Our target is coenzyme PQQ synthesis protein D (PqqD) from Planctomycetota: MLIIRLMVEHMRIILDNKNKVPYRNENKCFWRKVGGDTVLFSEDGQWLHQLNDVGSEIWNMCNGVFTVREIAEKLCNEYQVDANAACFDVLCFLEDLSVKNLIVYK

We start from this 79-residue minibinder: MSRNRKGDKPFQRKPLNFKNFDEIFDFFESLGYYGEEAVDLSYFLLEIQLANYPEKEKKKIFKEFRKKAKEYLKEKEKQ

Modelled complex:
């Protein structure tokens, strides 16, 4: 029961981010585009994260201009996917980056 | 839970602690980067990790790196 309640609360917190504006935390990571991928290096070079082509596209849009909802809308227009599913996938992707200090929200 | 969409997969977090340059090349190969791509990423990683090293020491390390990178690229040319 407690584990399920914590999971639901965590999901609610993630969904609250849809109106926030993600921004790359460029002081805490470096990145290099290689083919269709983006490779993110932590500030001290102790950790690496690999983004494929879609993740790279989201990363590029994390420039302090677009809300998460707007990013998801752009992906929906580019791909034939459900808008709610796209928004949820972007939210989860960005939360994973956020807990690693790779993005921040405004 | 991500949907069955390309690009929504969990990204991999991997520690970057290596004993020598060949380990760095092998690591990037395990991620799918070969030859010049592996060398380029290895060089970039070293620049980050050595950012606060004295310049004389950095020059020595990168001189050795370039020698090993040439050997690595010659070996990949044979294959």

The site has two neighboring parts. The binder's strand runs beside target Trp47 to Leu51, with binder Phe11 reaching a target helix at Phe93 and Leu97. Two binder helices cover a hydrophobic sheet surface made of target Phe30, Val34, Val39, Phe41 and Leu48.

We compare each mutant with the running best, initially the starting design. Every structure and outcome is a computed prediction, untested by experiment.

## Mutant 1: F28Y/L45E

F28Y/L45E is expected to weaken the complex. Binder Tyr28 keeps the old ring's contacts with target Phe41 and Leu48, while binder position 45 loses target Gly45, and the pose shifts. Both substitutions bring polar groups to a greasy surface, a plausible cost.

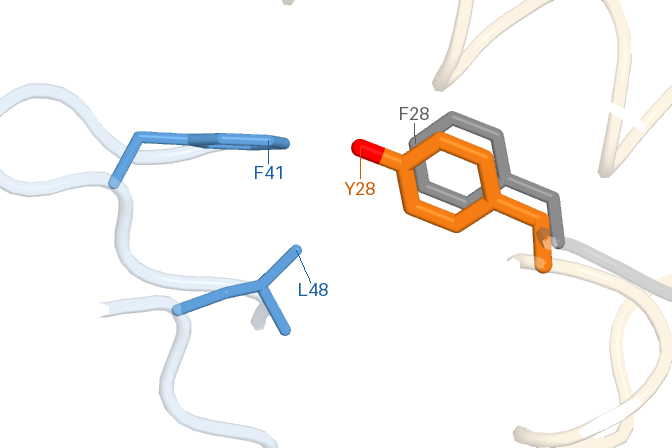
F28Y, with the old side chain gray, the new one orange, and target Phe41 and Leu48 blue. In every panel, a dashed line is a polar contact in that particular model; the discussion ignores those that don't recur across predictions.

## Mutant 2: R13W/L41I

Here's my read on R13W/L41I: probably a loss in predicted affinity. Binder Arg13 lies against target Trp47, His49 and Lys100; tryptophan leaves them for target Phe41. Isoleucine at binder position 41 gives up target Val39, so either substitution could be responsible.

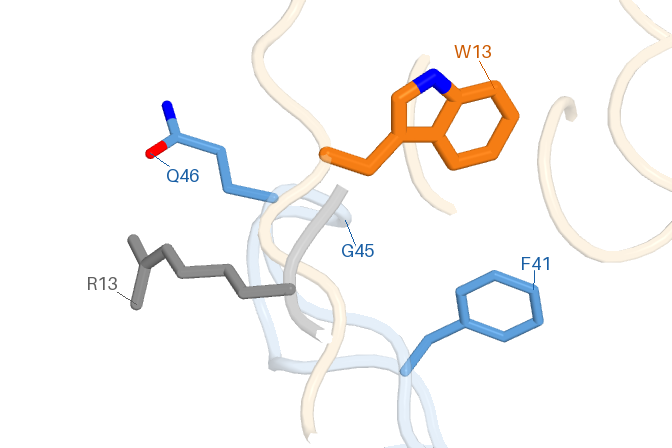
R13W with target Phe41, Gly45 and Gln46, the old binder overlaid on the new pose.

## Mutant 3: L16Y/I48V

The L16Y/I48V mutant's modelled binding falls far below the running best. Binder Leu16 nestles among target Phe41, Trp47 and Leu48 and shares a backbone hydrogen bond with target Gln46. Tyrosine holds none of this, the shorter binder Val48 retains only target Phe30, and the binder moves. Both side chains may simply be poor fits.

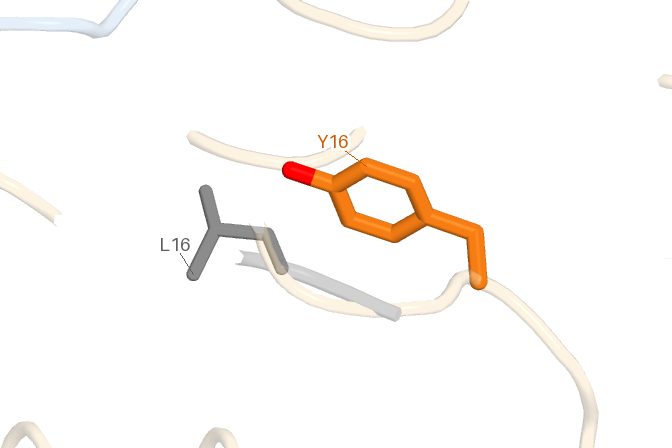
L16Y, the old binder overlaid on the new pose, with no target residue near enough to draw.

## Mutant 4: N17H

The predicted binding verdict on N17H: improved. Neither asparagine nor histidine at this binder loop position contacts the target consistently, and some contacts elsewhere disappear, so the contacts don't explain the gain. We carry N17H forward.

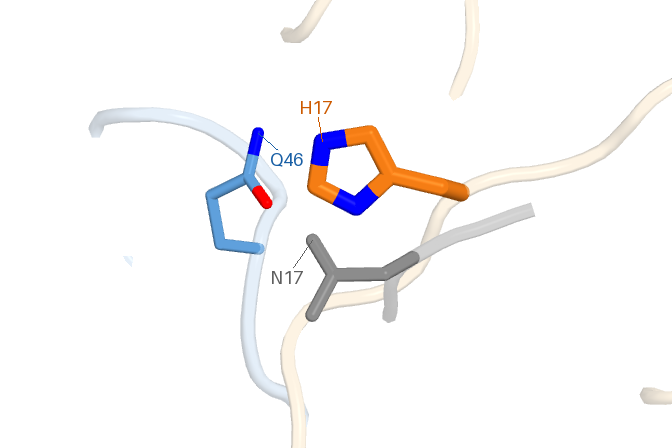
N17H near target Gln46.

## Mutant 5: R3K/I48Y

R3K/I48Y is expected to weaken the complex greatly. Binder Lys3 gains a salt bridge to target Asp89, but binder Tyr48 keeps only target Phe30, losing isoleucine's hold on Phe41, Asp44 and Gly45. The pose shifts, perhaps because the ring cannot sit where isoleucine does.

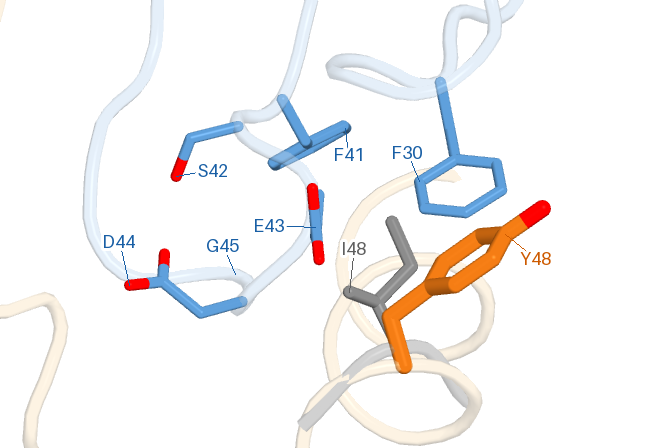
I48Y with target Phe30 and Phe41 through Gly45.

## Mutant 6: F11L/K14Y

My read on F11L/K14Y is a probable gain in computed affinity. In the running best, binder Phe11 meets target His49 and Lys100. Leucine keeps His49 and reaches target Leu51, Phe93 and Leu97, suggesting a better fit between sheet and helix.

Binder Tyr14 and Pro10 also gain backbone hydrogen bonds, to target Leu48 and Asn52 respectively. Those bonds use no side-chain atoms, so they may reflect a better-seated strand. We keep both substitutions.

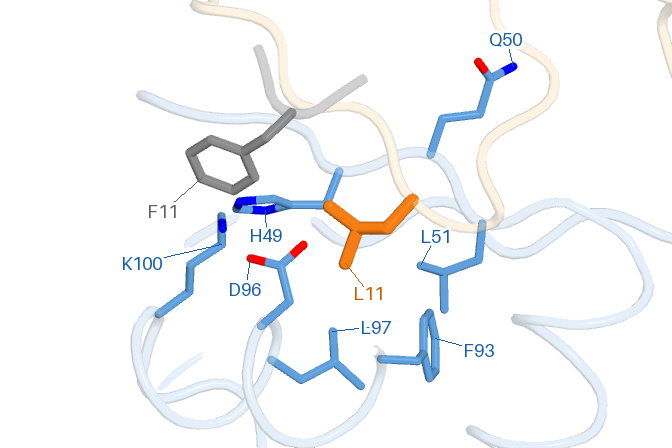
F11L with target residues including His49, Leu51, Phe93 and Leu97, the old binder overlaid on the new pose.

## Mutant 7: P10N/L45Q

In predicted binding, P10N/L45Q badly underperforms the running best. Binder Asn10 adds a hydrogen bond to target Asn52, and binder Gln45 adds one to the backbone of target Gly45. However, binder Leu16 and Phe28 both lose target Phe41. The new polar bonds apparently don't repay the lost hydrophobic packing.

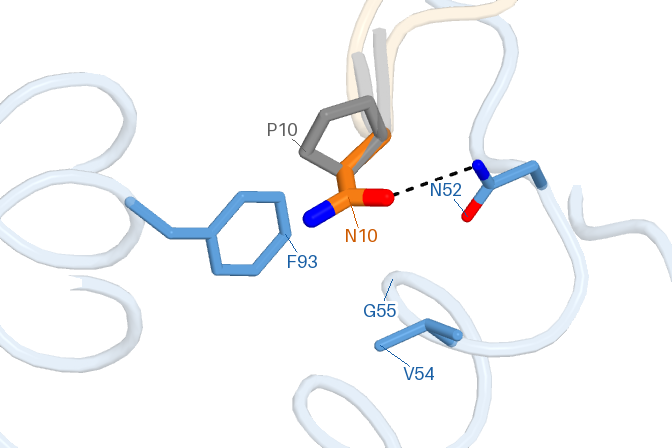
P10N with target Asn52, Val54, Gly55 and Phe93.

## Mutant 8: S2E/D40L

The modelled binding verdict on S2E/D40L: much worse. Binder Ser2 hydrogen-bonds to target Asp37, and glutamate loses that link, possibly through repulsion between the acids. Binder position 40 has no lasting target contact before or after, though we can't rule out an indirect effect.

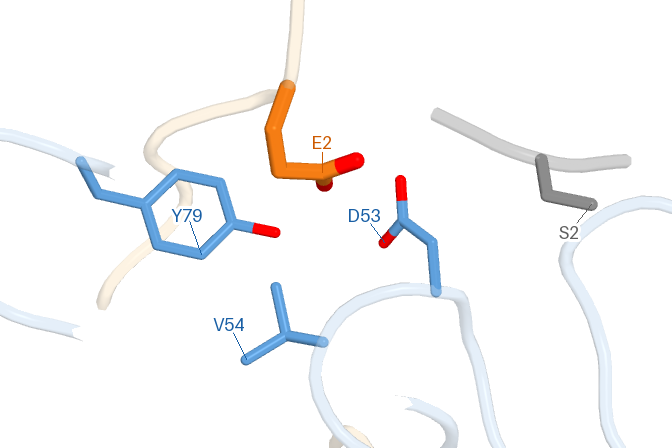
S2E with target Asp53, Val54 and Tyr79, the old binder overlaid on the new pose.

## Mutant 9: F28I

Note that F28I is expected to weaken the complex sharply. From the binder's first helix, Phe28 rests against target Phe41 and Leu48, whereas isoleucine only grazes Leu48. Binder Arg5 also loses target Asp37 and Gln50. This substitution stands alone, and it suggests that hydrophobicity is insufficient here without the ring's reach.

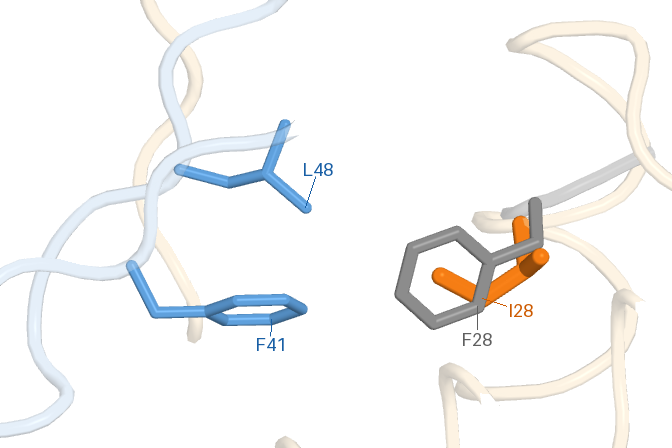
F28I with target Phe41 and Leu48.

## Mutant 10: R13W/L31N

Here's my read on R13W/L31N: probably a large loss in predicted affinity. Binder position 13 lets go of target Trp47 and His49. Binder Asn31 preserves the backbone's hydrogen bond to target Gln50 but loses leucine's packing against it and target Leu48. The binder repositions, plausibly because strand and helix both lose support.

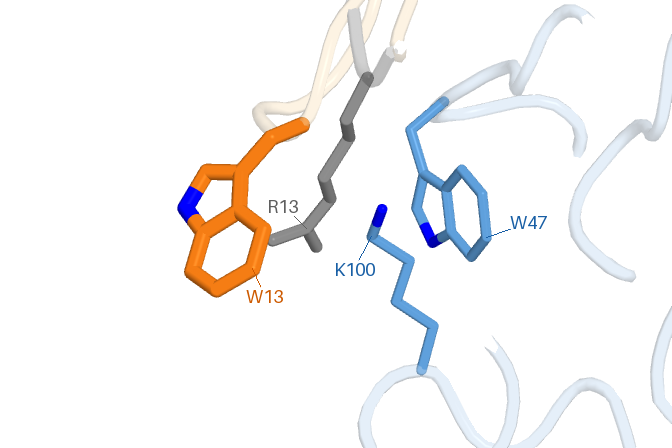
R13W with target Trp47 and Lys100, the old binder overlaid on the new pose.

## Mutant 11: H17N/F28I

The H17N/F28I mutant's computed binding trails the running best by a wide margin. Binder His17 hydrogen-bonds to target Gln46 in the current running best, and asparagine drops that bond. Binder Ile28 again falls short of target Phe41, consistent with its behavior alone.

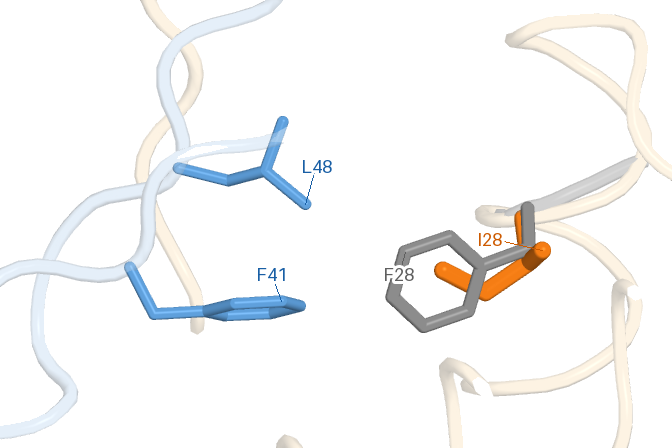
F28I in this mutant, with target Phe41 and Leu48.

## Mutant 12: E37Q/L45F

The predicted binding verdict on E37Q/L45F: greatly worsened. In the binder's second helix, Gln37 still touches target Val34, and binder Phe45 still meets target Phe41, so local contacts explain little. Binder Arg5 loses target Gln50 and binder His17 loses target Gln46; perhaps the bulkier ring disturbs the wider fit.

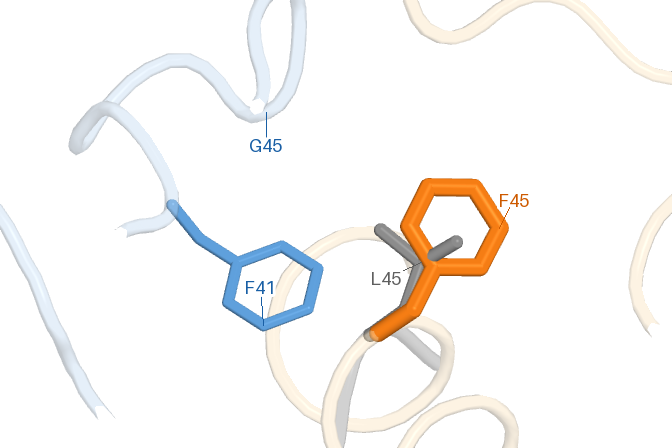
L45F with target Phe41 and Gly45.

## Mutant 13: Q12R/R13T

Q12R/R13T is expected to strengthen the complex. Binder position 12 keeps its backbone pairing with target Gln50. Binder Thr13 retains arginine's contacts with target Trp47 and His49, adds target Lys100, and hydrogen-bonds to His49. Threonine suits strands and offers a hydroxyl close to the backbone, which may help here. Both substitutions join the running best.

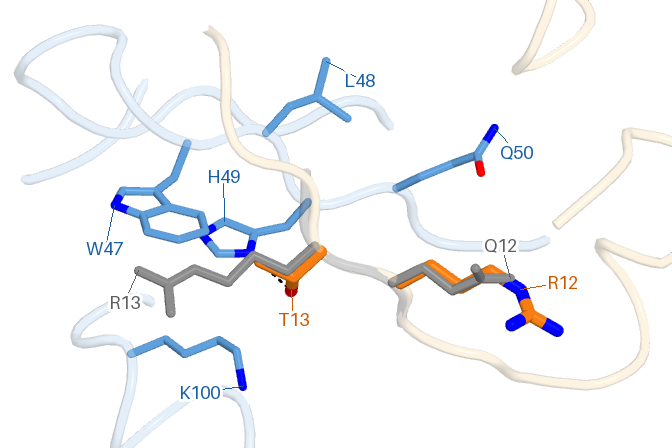
Q12R/R13T with target Trp47 through Gln50 and Lys100.

## Mutant 14: P10H/T13S

My read on P10H/T13S is probably no real difference in modelled affinity. Binder His10 adds hydrogen bonds to target Asn52 and Asp89. Binder Ser13 keeps the bond to target His49 but loses packing against it and target Lys100. The effects may cancel, or both be small. The running best stays.

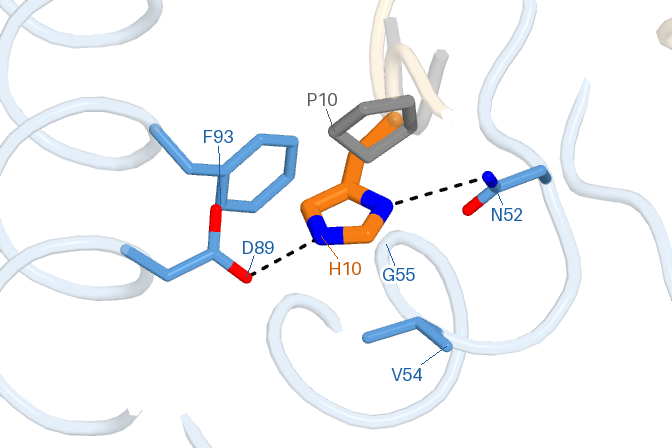
P10H with target Asn52, Val54, Gly55, Asp89 and Phe93.

## Mutant 15: Y14T/I48M

Predicted binding for Y14T/I48M falls far short of the running best. Binder Thr14 keeps the backbone bond to target Leu48, and binder Met48, like isoleucine, meets target Phe30 and Phe41. These contacts don't account for the loss, although ordering a flexible methionine could carry a cost.

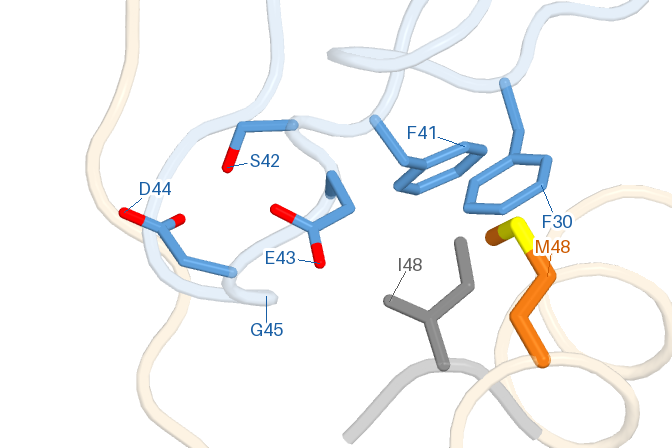
I48M with target Phe30 and Phe41 through Gly45.

## Mutant 16: R12V/E37Q

The computed binding verdict on R12V/E37Q: steady, and we keep neither. Binder Val12 still pairs with target Gln50 through its backbone, which may explain the tolerance, and binder Gln37 stays on target Val34. This hints that L45F is the costlier half of mutant 12.

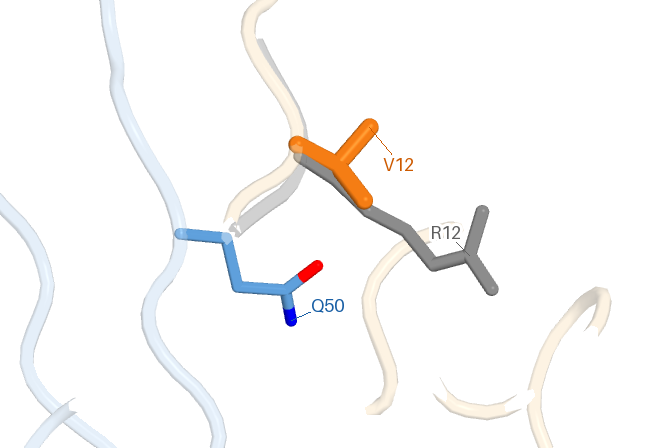
R12V with target Gln50.

## Mutant 17: L11I/R12Q

L11I/R12Q is expected to leave the complex about as strong, so the running best stands. Binder Ile11 keeps target His49, Leu51, Phe93 and Lys100 while losing Asp96 and Leu97. Binder Gln12 maintains the backbone bond to target Gln50. Arginine seems dispensable there, pointing tentatively to R13T for the gain in mutant 13.

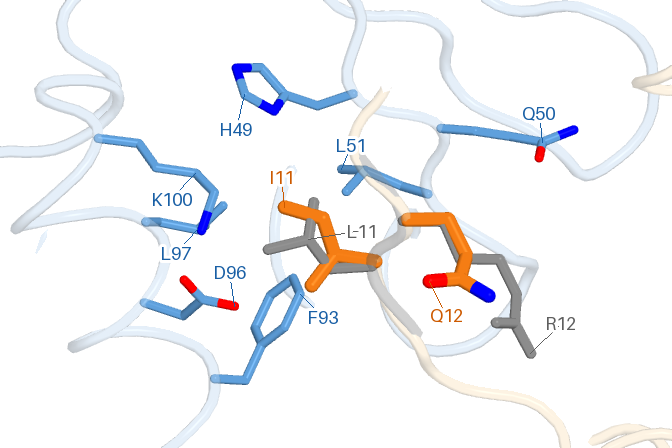
L11I/R12Q with target His49 through Leu51, Phe93, Asp96, Leu97 and Lys100.

## What the predictions favor

The best design overall is mutant 13, carrying F11L/Q12R/R13T/K14Y/N17H and predicted to bind far better than the start: MSRNRKGDKPLRTYPLHFKNFDEIFDFFESLGYYGEEAVDLSYFLLEIQLANYPEKEKKKIFKEFRKKAKEYLKEKEKQ

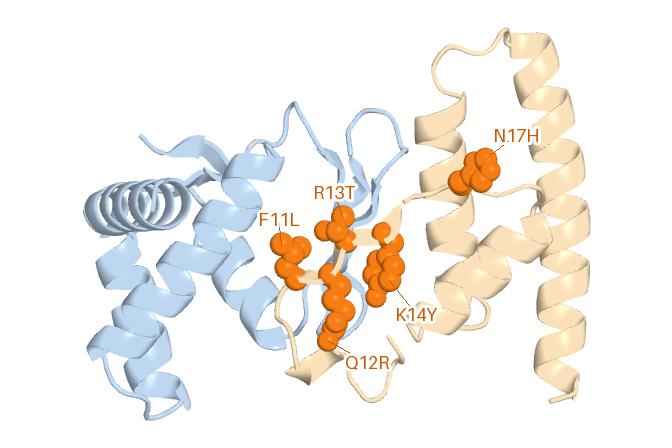
The final complex, with the target pale blue, the binder pale orange, and side chains that differ from the start as orange spheres.

So what does this target want? The predictions favor a binder strand and adjoining loops whose backbone, at positions 10, 12, 14 and 16, pairs with target Asn52, Gln50, Leu48 and Gln46. They favor leucine or isoleucine at binder position 11, facing target Leu51 and Phe93, and a small hydroxyl side chain at binder position 13, beside target His49. Binder position 12 is permissive, histidine is preferred to asparagine at 17, and Tyr14 is worth retaining, though never tested alone.

Over the hydrophobic surface around target Phe41, the models favor keeping the binder's aromatic Phe28 and Phe44 and its aliphatic Leu16, Leu31, Leu41, Leu45 and Ile48. The clearest thing to avoid is isoleucine at binder position 28. Paired substitutions also caution against tryptophan at 13, glutamate at 2, and changing the shape or polarity of those aliphatic side chains, even for an extra hydrogen bond.